# Reading an antibody interface on a CENP-V/GFA protein

The target was a bacterial CENP-V/GFA domain-containing protein: MKIEGGCYCGDVRYESTGEPTAAIQCHCRECQYITGGNPNAIMIVPADGFRFTKGEPKAFARSDLERPVTRLFCPTCGTAIGTRTPNRPDSFIIKIGTLDDPSIYKPQAAIFTIDRQPFHHIPDGLPQFERRAG

The starting antibody Fv was: VH: QVQLQQSGPRLVRPSQTLSLTCAISGDSISDIDAWNSWIRQSPSRGLEWLGRTEPFNPGANKYAVSVESRITVNPDTSRNQFTLQLNSVTPEDTALYYCAREEDDDERDTLKFYWGQGTLVTVSS VL: QSALTQPASVSGSPGQSITISCTGTSSDIGSSNYVHWYQQHPDKAPKVLLYEVNRRASGVSSRFSGSKSGNTASLTISGLQAEDQADYHCQSLAKSSRLVFGGGTKLTVL

Backbone model:
């Protein structure tokens, strides 16, 4: 499956050719900071099929954590592109707002609903997990 | 607290399908940050990772190259378990089979690891 | 595809330090910090000692340490004790999303 996307200003572009392994809606507090208060809508893809085709993102990881998530964003416009996590080094996590066609995103679960704000929407019938499902 | 319980036959005839089940208690199989795998061990091959399940997209599962034409690992979220099916077995598939789970420990910024009890499967006519 | 390369056996006396190597490629050990070490006593399931190269699993002695340079990971056991006699296995994650074990190393405590 070929997916393309990039940042708002167009300086950073990417493609992904692997089969996505999950589509998730995350409600954790960290995700709320990154999205500006909403749940984080993400797709997980194989890293081996993911590459930047234009520009280079800037990376951020909290230095006070032992196993931080690495967040990639456009240095020009600030668009959050995706993340790498220590738990899934063979994967890249795409922020769905950067997809050229975001309508391909179909969430399969809501996670970290323990942090859910009253204004967060969870679609009817979507499996919910207070944390990462366990 | 988390436990993995294996079940399945201990004797399988050549050319048949080997089916094993791993039931998870104390945690959910539908965990994006957890790895649920099948591993086998024999004197000739040592430890051999066979495959893992992607509970949200089993079609994206990866398997060891040596068995990928014959293996399927399926999650069953309703029963909180995952299965191994290995088709067309031969005596070389005789091994001690384990299921294993690796998951994030939210409280300690570490990983936790769990192994099933092991099932010795003999492939013999 | 290929198993990671470990020495078949290593020996040492109580109190010594020993190191077990695990060599792969740029597509597995060289591609990420997903390198785990397992200890296995006879007739028991493997037990994780180290994960992500150098992080000790819960309850594992500080005598066990790990490192990685290029395509080679190393497990070091300091202050060798009789109970350390076991098989040791390394594991890595390849870029292909396939996990791979080493062939295993038998440690004998003399």
């Amino acid at each position: 499956m070929k997916i393309e996307g990039g940042c708002y200003c167009g300086d950073v572009r990417y493609e992904s050719t692997g089969e996505p392994t999950a589509a998730i809606q995350c409600h954790c507090r960290e995700c709320q900071y990154i999205t500006g208060g909403n749940p984080n809508a993400i797709m997980i893809v194989p890293a081996d099929g993911f590459r930047f085709t234009k520009g280079e993102p800037k990376a951020f990881a909290r230095s006070d954590l032992e196993r931080p998530v690495t967040r990639l964003f456009c240095p020009t416009c600030g668009t959050a592109i995706g993340t790498r996590t220590p738990n899934r080094p063979d994967s890249f996590i795409i922020k769905i707002g950067t997809l050229d066609d975001p309508s391909i995103y179909k969430p399969q679960a809501a996670i970290f609903t323990i942090d859910r704000q009253p204004f967060h929407h969870i679609p009817d019938g979507l499996p919910q997990f207070e944390r990462r499902a366990g | 607290q988390v436990q993995l319980q294996q079940s399945g036959p201990r004797l399988v005839r050549p050319s048949q399908t080997l089916s094993l089940t791993c039931a998870i208690s104390g945690d959910s199989i539908s965990d994006i940050d957890a790895w649920n795998s099948w591993i086998r061990q024999s004197p000739s091959r040592g430890l051999e990772w066979l495959g893992r399940t992607e509970p949200f997209n089993p079609g994206a599962n990866k398997y060891a190259v040596s068995v990928e034409s014959r293996i399927t690992v399926n999650p069953d979220t309703s029963r909180n378990q995952f299965t191994l099916q290995l088709n067309s077995v031969t005596p070389e598939d005789t091994a001690l089979y384990y299921c294993a789970r690796e998951e994030d420990d939210d409280e300690r910024d570490t990983l936790k690891f769990y192994w099933g009890q092991g099932t010795l499967v003999t492939v013999s006519s | 595809q290929s198993a990671l390369t470990q020495p078949a056996s290593v020996s040492g006396s109580p109190g010594q330090s020993i190191t077990i190597s695990c060599t792969g490629t740029s597509s597995d050990i060289g591609s990420s910090n997903y390198v785990h070490w397992y200890q296995q006593h006879p007739d028991k399931a493997p037990k994780v000692l180290l994960y992500e190269v150098n992080r000790r699993a819960s309850g594992v002695s500080s005598r066990f340490s790990g490192s990685k340079s290029g395509n080679t990971a190393s497990l070091t056991i300091s202050g060798l004790q009789a109970e350390d006699q076991a098989d040791y296995h390394c594991q890595s994650l390849a870029k292909s999303s396939r996990l791979v074990f080493g062939g295993g190393t038998k440690l004998t405590v003399l």

All structures and outcomes here are a model's predictions, and none was tested in the laboratory.

## The loops around target residues T21, R67 and R132

The first design combined N to G at position H:57 in CDR-H2 with L to G at H:111 in CDR-H3 (H: and L: mark the sequentially numbered heavy and light chains; target residues have no prefix). The modelled interface deteriorated sharply. H:N57 had hydrogen-bonded to E19 and the P20 backbone while resting against T21, and H:L111 had leaned on R67. With the glycines, the Fv could not be placed reliably. Lost contacts or floppier loops could be responsible, at either position.

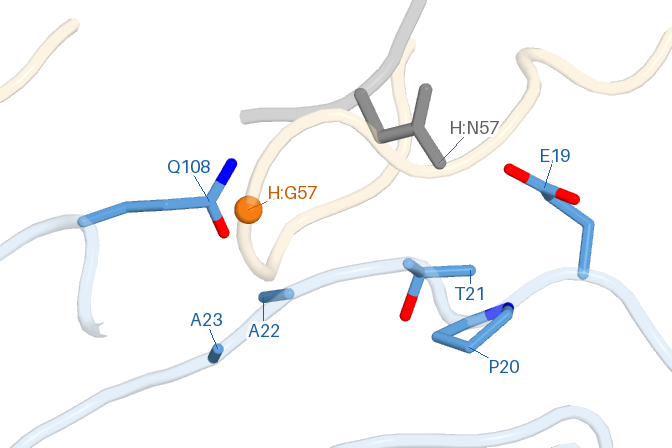
N to G at H:57, overlaid on the earlier pose near E19, P20 and T21, with the old side chain gray, the new one orange and target residues blue. Dashes in these pictures mark polar contacts in a single prediction; only those that persist from model to model count as bonds in the text.

E to N at L:52, in CDR-L2, was predicted to be very harmful. The glutamate had formed a salt bridge with R67, and the mutant had no convincing binding mode. Asparagine is neutral and shorter, so it probably lacked both the charge and the reach to hold that arginine.

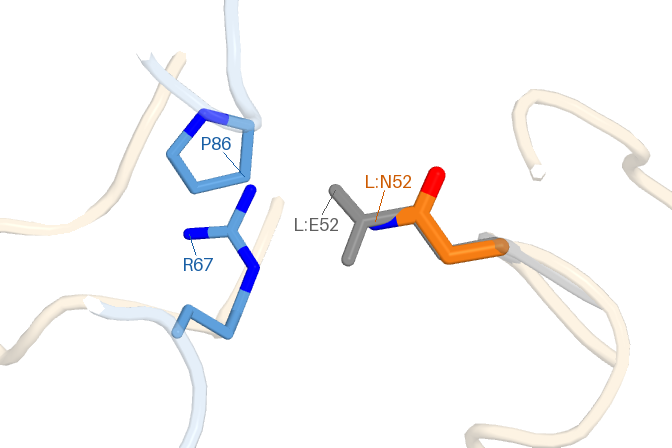
E to N at L:52, overlaid on the earlier pose beside R67 and P86.

Changing D to Q at H:106, in CDR-H3, made no appreciable predicted difference, and the starting design remained the incumbent. A salt bridge to R132 dwindled to a glancing contact, while new packing appeared elsewhere against E66, R88 and P89. The bridge seemed dispensable, perhaps because H:D33 and H:D104 also paired with R132.

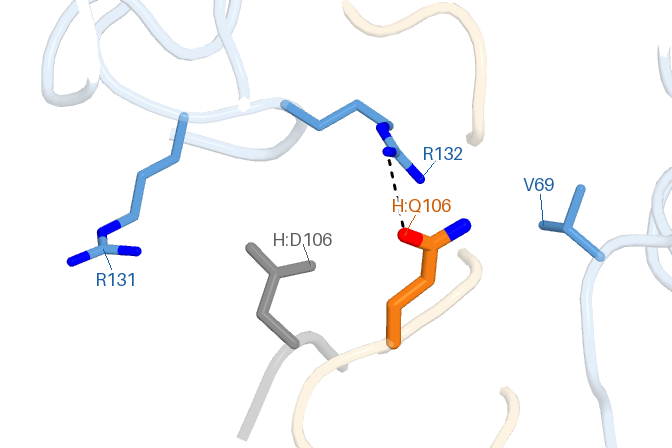
D to Q at H:106, with V69, R131 and R132.

## The R88 to D90 loop and the strands nearby

With L to R at L:93, in CDR-L3, the Fv was far less likely to bind, by the model. The leucine had nestled against P89 and D90. Arginine might have paired with the aspartate, but no dependable complex emerged, suggesting that a long, charged side chain suited this spot poorly.

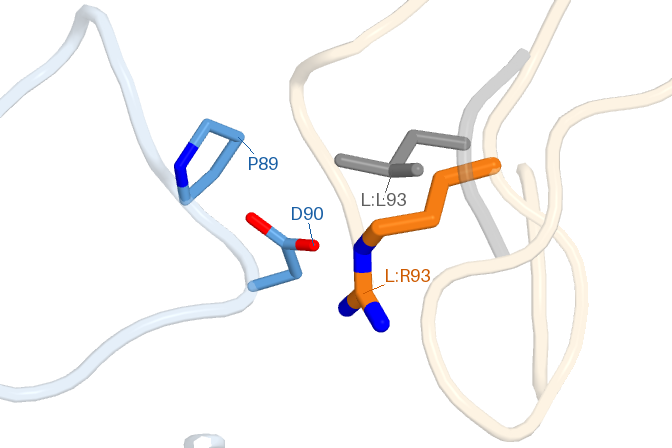
L to R at L:93, superimposed on the earlier pose by P89 and D90.

R to Y at H:52, in CDR-H2, was expected to give a much weaker binder. The arginine had made a salt bridge to D90 while sitting close to the similarly charged R88. Tyrosine removed attraction and repulsion alike, and the docking became uncertain. The bridge was probably worth more than the repulsion cost, although the ring may also have fitted badly.

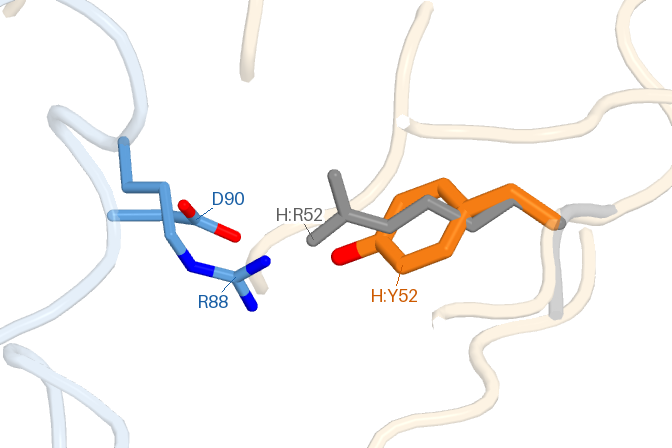
R to Y at H:52, superimposed on the earlier pose by R88 and D90.

In the same loop, F to K at H:56 made the modelled interface deteriorate severely. The phenylalanine had lain across A22, I24, Q108 and A109, with its backbone hydrogen-bonded to Q108. With lysine, the model settled on no clear arrangement, plausibly because a charged, flexible chain is a poor cover for a largely nonpolar patch.

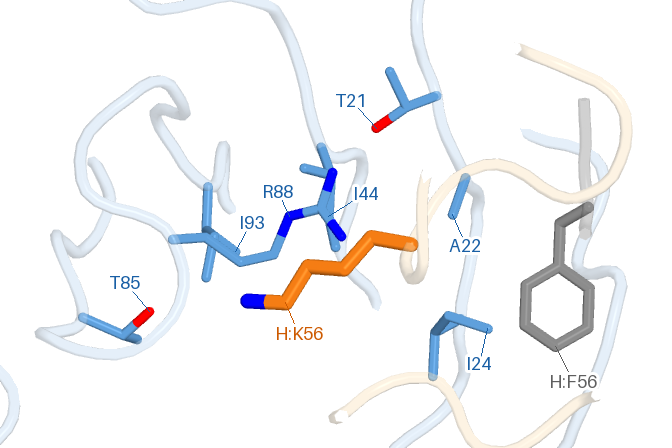
F to K at H:56, laid onto the earlier pose near A22, I24 and I44.

Back in CDR-L3, L to Y at L:93 was predicted to be strongly harmful. Where leucine had fitted against P89 and D90, tyrosine left no trustworthy contacts to inspect. Together with the arginine result, this suggested little tolerance for larger, more polar side chains. The starting design was still the incumbent.

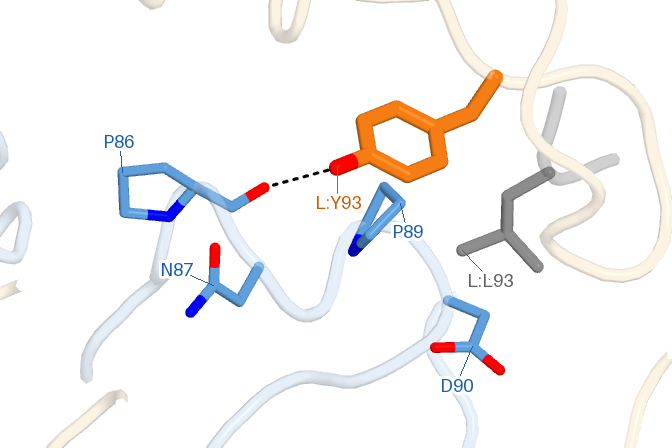
L to Y at L:93, with P86, N87, P89 and D90.

## Around N87, P89 and the target's C-terminal tail

The next design paired D to N at H:31 with W to L at H:35, both in CDR-H1. The modelled interface improved, and this became the incumbent. H:31 shifted its packing from R132 to A133. H:W35 had touched D90 and hydrogen-bonded to the N87 backbone, whereas leucine made no consistent target contact. Elsewhere, H:D33 gained a hydrogen bond to N87, H:L111 left R67, and H:D109 formed a salt bridge with R67 while nearing the like-charged E66. The benefit may have come from this wider resettling, and neither mutation can be credited alone.

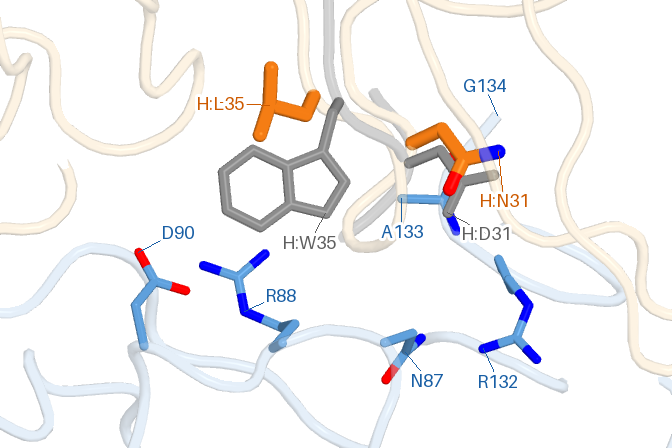
D to N at H:31 and W to L at H:35, with N87, D90, R132 and A133.

S to L at L:32, in CDR-L1, was predicted to be harmless but no help, and was not kept. Serine had touched P89; leucine met D90 instead, and L:K95 came against D48. Trading one neighbour for another apparently offered little.

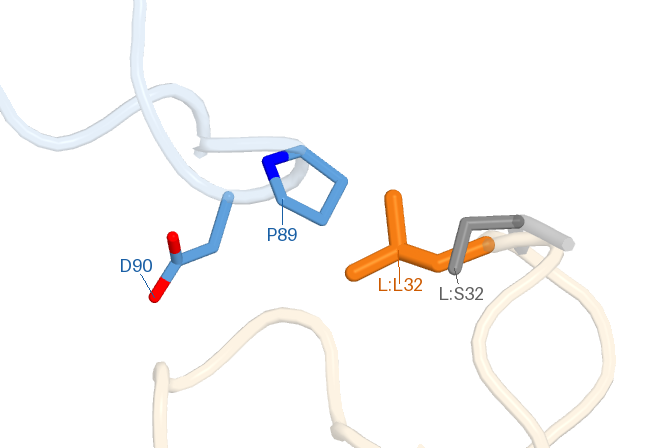
S to L at L:32, beside P89 and D90.

D to V at H:104, in CDR-H3, gave what was expected to be a stronger binder, and was carried forward. The aspartate's salt bridges to R67 and R132 gave way to valine packing against N87 and R132. H:I32 also reached R132, and H:D109 no longer sat close to E66. Both arginines had other acidic partners, so a compact nonpolar group may have served better than another charge, which is costly to strip of water.

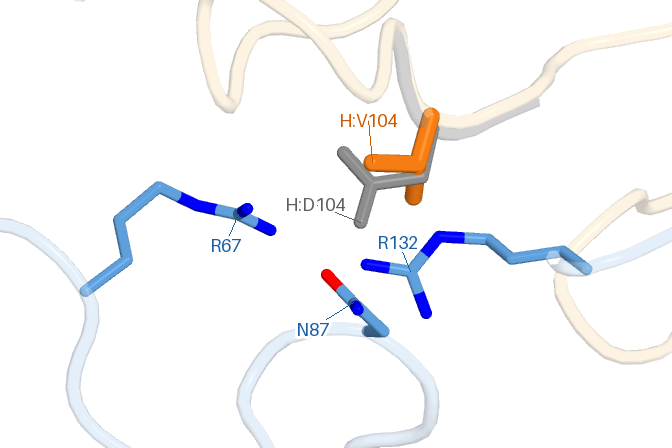
D to V at H:104, among R67, N87 and R132.

## The hydrophobic patch and its surroundings

After I to H at H:32, in CDR-H1, the model judged binding far less likely. Isoleucine had tucked against I24, I44 and R132, with a backbone hydrogen bond to R88. The histidine design found no reliable position on the target, possibly because its polar ring was a poor partner for the target's isoleucines.

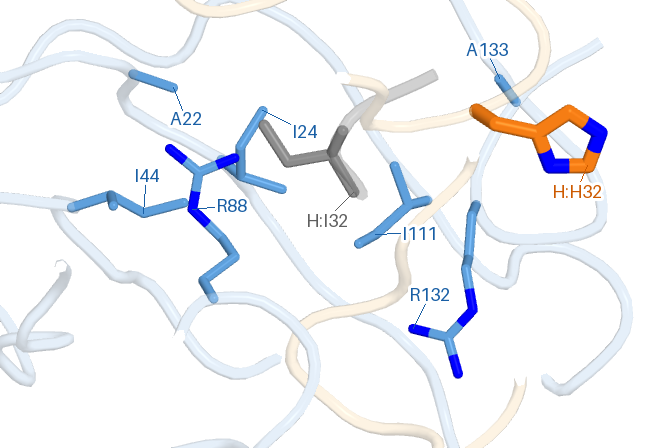
I to H at H:32, overlaid on the earlier pose near I24, I44, R88 and R132.

S to T at L:97, in CDR-L3, was predicted to be harmful. Threonine still touched D90 and reached D48, but lacked serine's hydrogen bond to D90. H:E54 also came close to the like-charged D90, and H:N57 lost its hydrogen bond to E19. The added methyl group seems to have disturbed the polar network by more than a new salt bridge from H:K62 to D48 could repay.

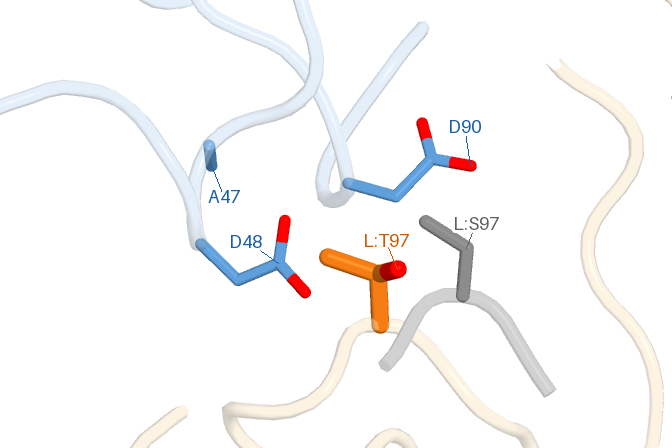
S to T at L:97, with A47, D48 and D90.

F to Y at H:56 came together with E to Q at L:52, and the modelled interface deteriorated. Tyrosine kept the phenylalanine's contacts except for I24. Glutamine exchanged the R67 salt bridge for hydrogen bonds to R67, N87 and the P86 backbone. Among other shifts, H:I32 lost its backbone bond to R88. Poorer hydrophobic cover or the missing charge could each explain the decline, and the pairing left them inseparable.

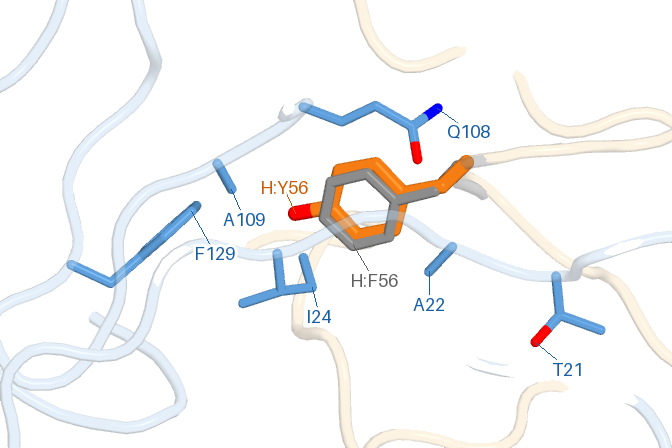
F to Y at H:56, with A22, I24, Q108 and A109.

S to L at H:30, in CDR-H1, was predicted to be helpful and joined the incumbent. Serine had only grazed F129, R132 and A133, whereas leucine settled against F129. No other contacts changed, so nonpolar packing on that aromatic ring was the likeliest source of the gain.

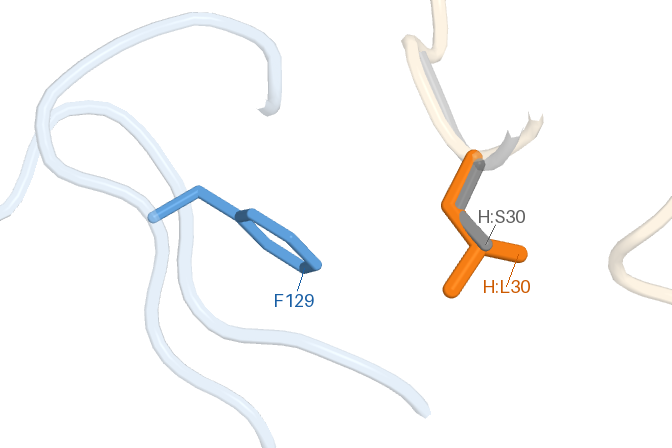
S to L at H:30, next to F129.

Combining K to S at L:95 with S to L at L:97, both in CDR-L3, was expected to weaken binding. L:95 merely brushed D48 before and after. L:L97 spread across P46, D48 and D90 but gave up the hydrogen bond to D90, and H:E54 again approached that aspartate. The resemblance to the threonine design pointed to L:97, though losing the lysine's charge may have contributed.

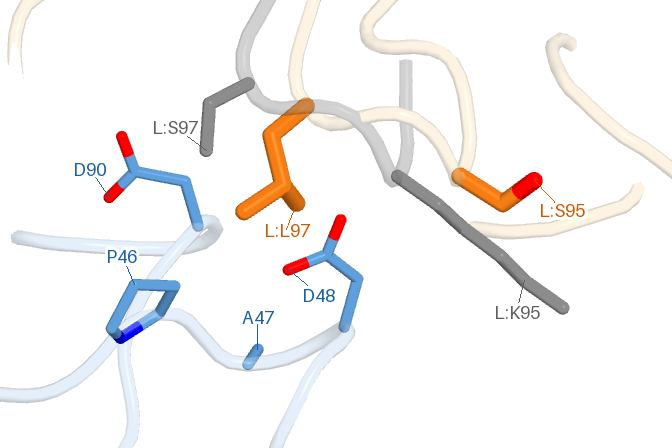
K to S at L:95 and S to L at L:97, with P46, D48 and D90.

I to W at H:32 left the modelled interface about as good as before, so the incumbent stayed. Tryptophan kept I24, I44 and the backbone bond to R88, trading contact with R132 for packing against R88 and I93. Elsewhere, H:N57 lost its bond to E19. Since this larger ring was accommodated, histidine's difficulty was more probably polarity than size.

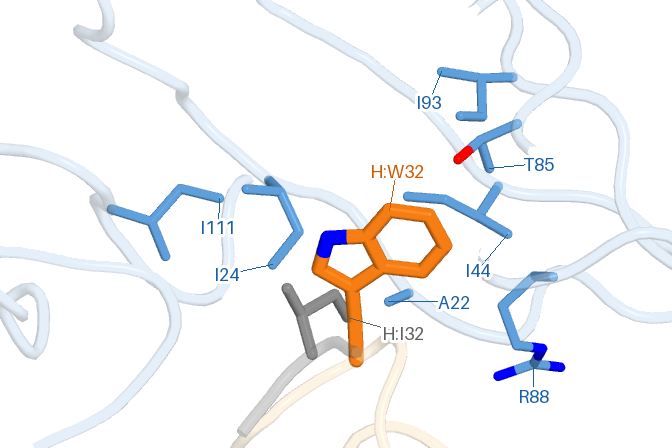
I to W at H:32, with I24, I44, R88 and I93.

## The interface as a whole

The best design carried S to L at H:30, D to N at H:31, W to L at H:35 and D to V at H:104, and was predicted to be a far stronger binder than the starting Fv.

Its sequence was: VH: QVQLQQSGPRLVRPSQTLSLTCAISGDSILNIDALNSWIRQSPSRGLEWLGRTEPFNPGANKYAVSVESRITVNPDTSRNQFTLQLNSVTPEDTALYYCAREEVDDERDTLKFYWGQGTLVTVSS VL: QSALTQPASVSGSPGQSITISCTGTSSDIGSSNYVHWYQQHPDKAPKVLLYEVNRRASGVSSRFSGSKSGNTASLTISGLQAEDQADYHCQSLAKSSRLVFGGGTKLTVL

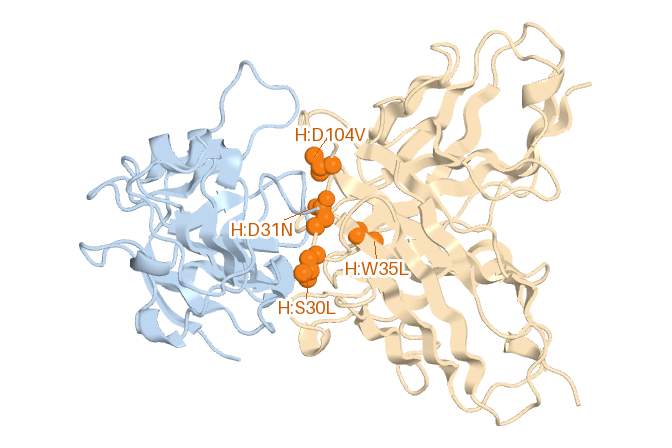
The whole final complex, with the target pale blue, the binder pale orange and side chains that differ from the start as orange spheres.

The predictions favored hydrophobic cover for the target's patch of A22, I24, I44 and A109, supplied by phenylalanine at H:56 and isoleucine or tryptophan at H:32. They also favored leucine at H:30 against F129, and valine over aspartate at H:104 beside N87 and R132, with H:D33 still providing a salt bridge to that arginine.

Around P89 and D90, the model preferred leucine at L:93 for packing, arginine at H:52 for a salt bridge and serine at L:97 for a hydrogen bond. R67 was best served by glutamate at L:52.

By the same predictions, a binder should avoid lysine or histidine on the hydrophobic patch, bulkier residues at L:93 or L:97, loss of the charge at H:52 or L:52, and glycines at H:57 and H:111 together. Extra contacts alone were no guarantee of a gain: nonpolar side chains helped at H:30 and H:104, while the polar partners of D90 were best left intact.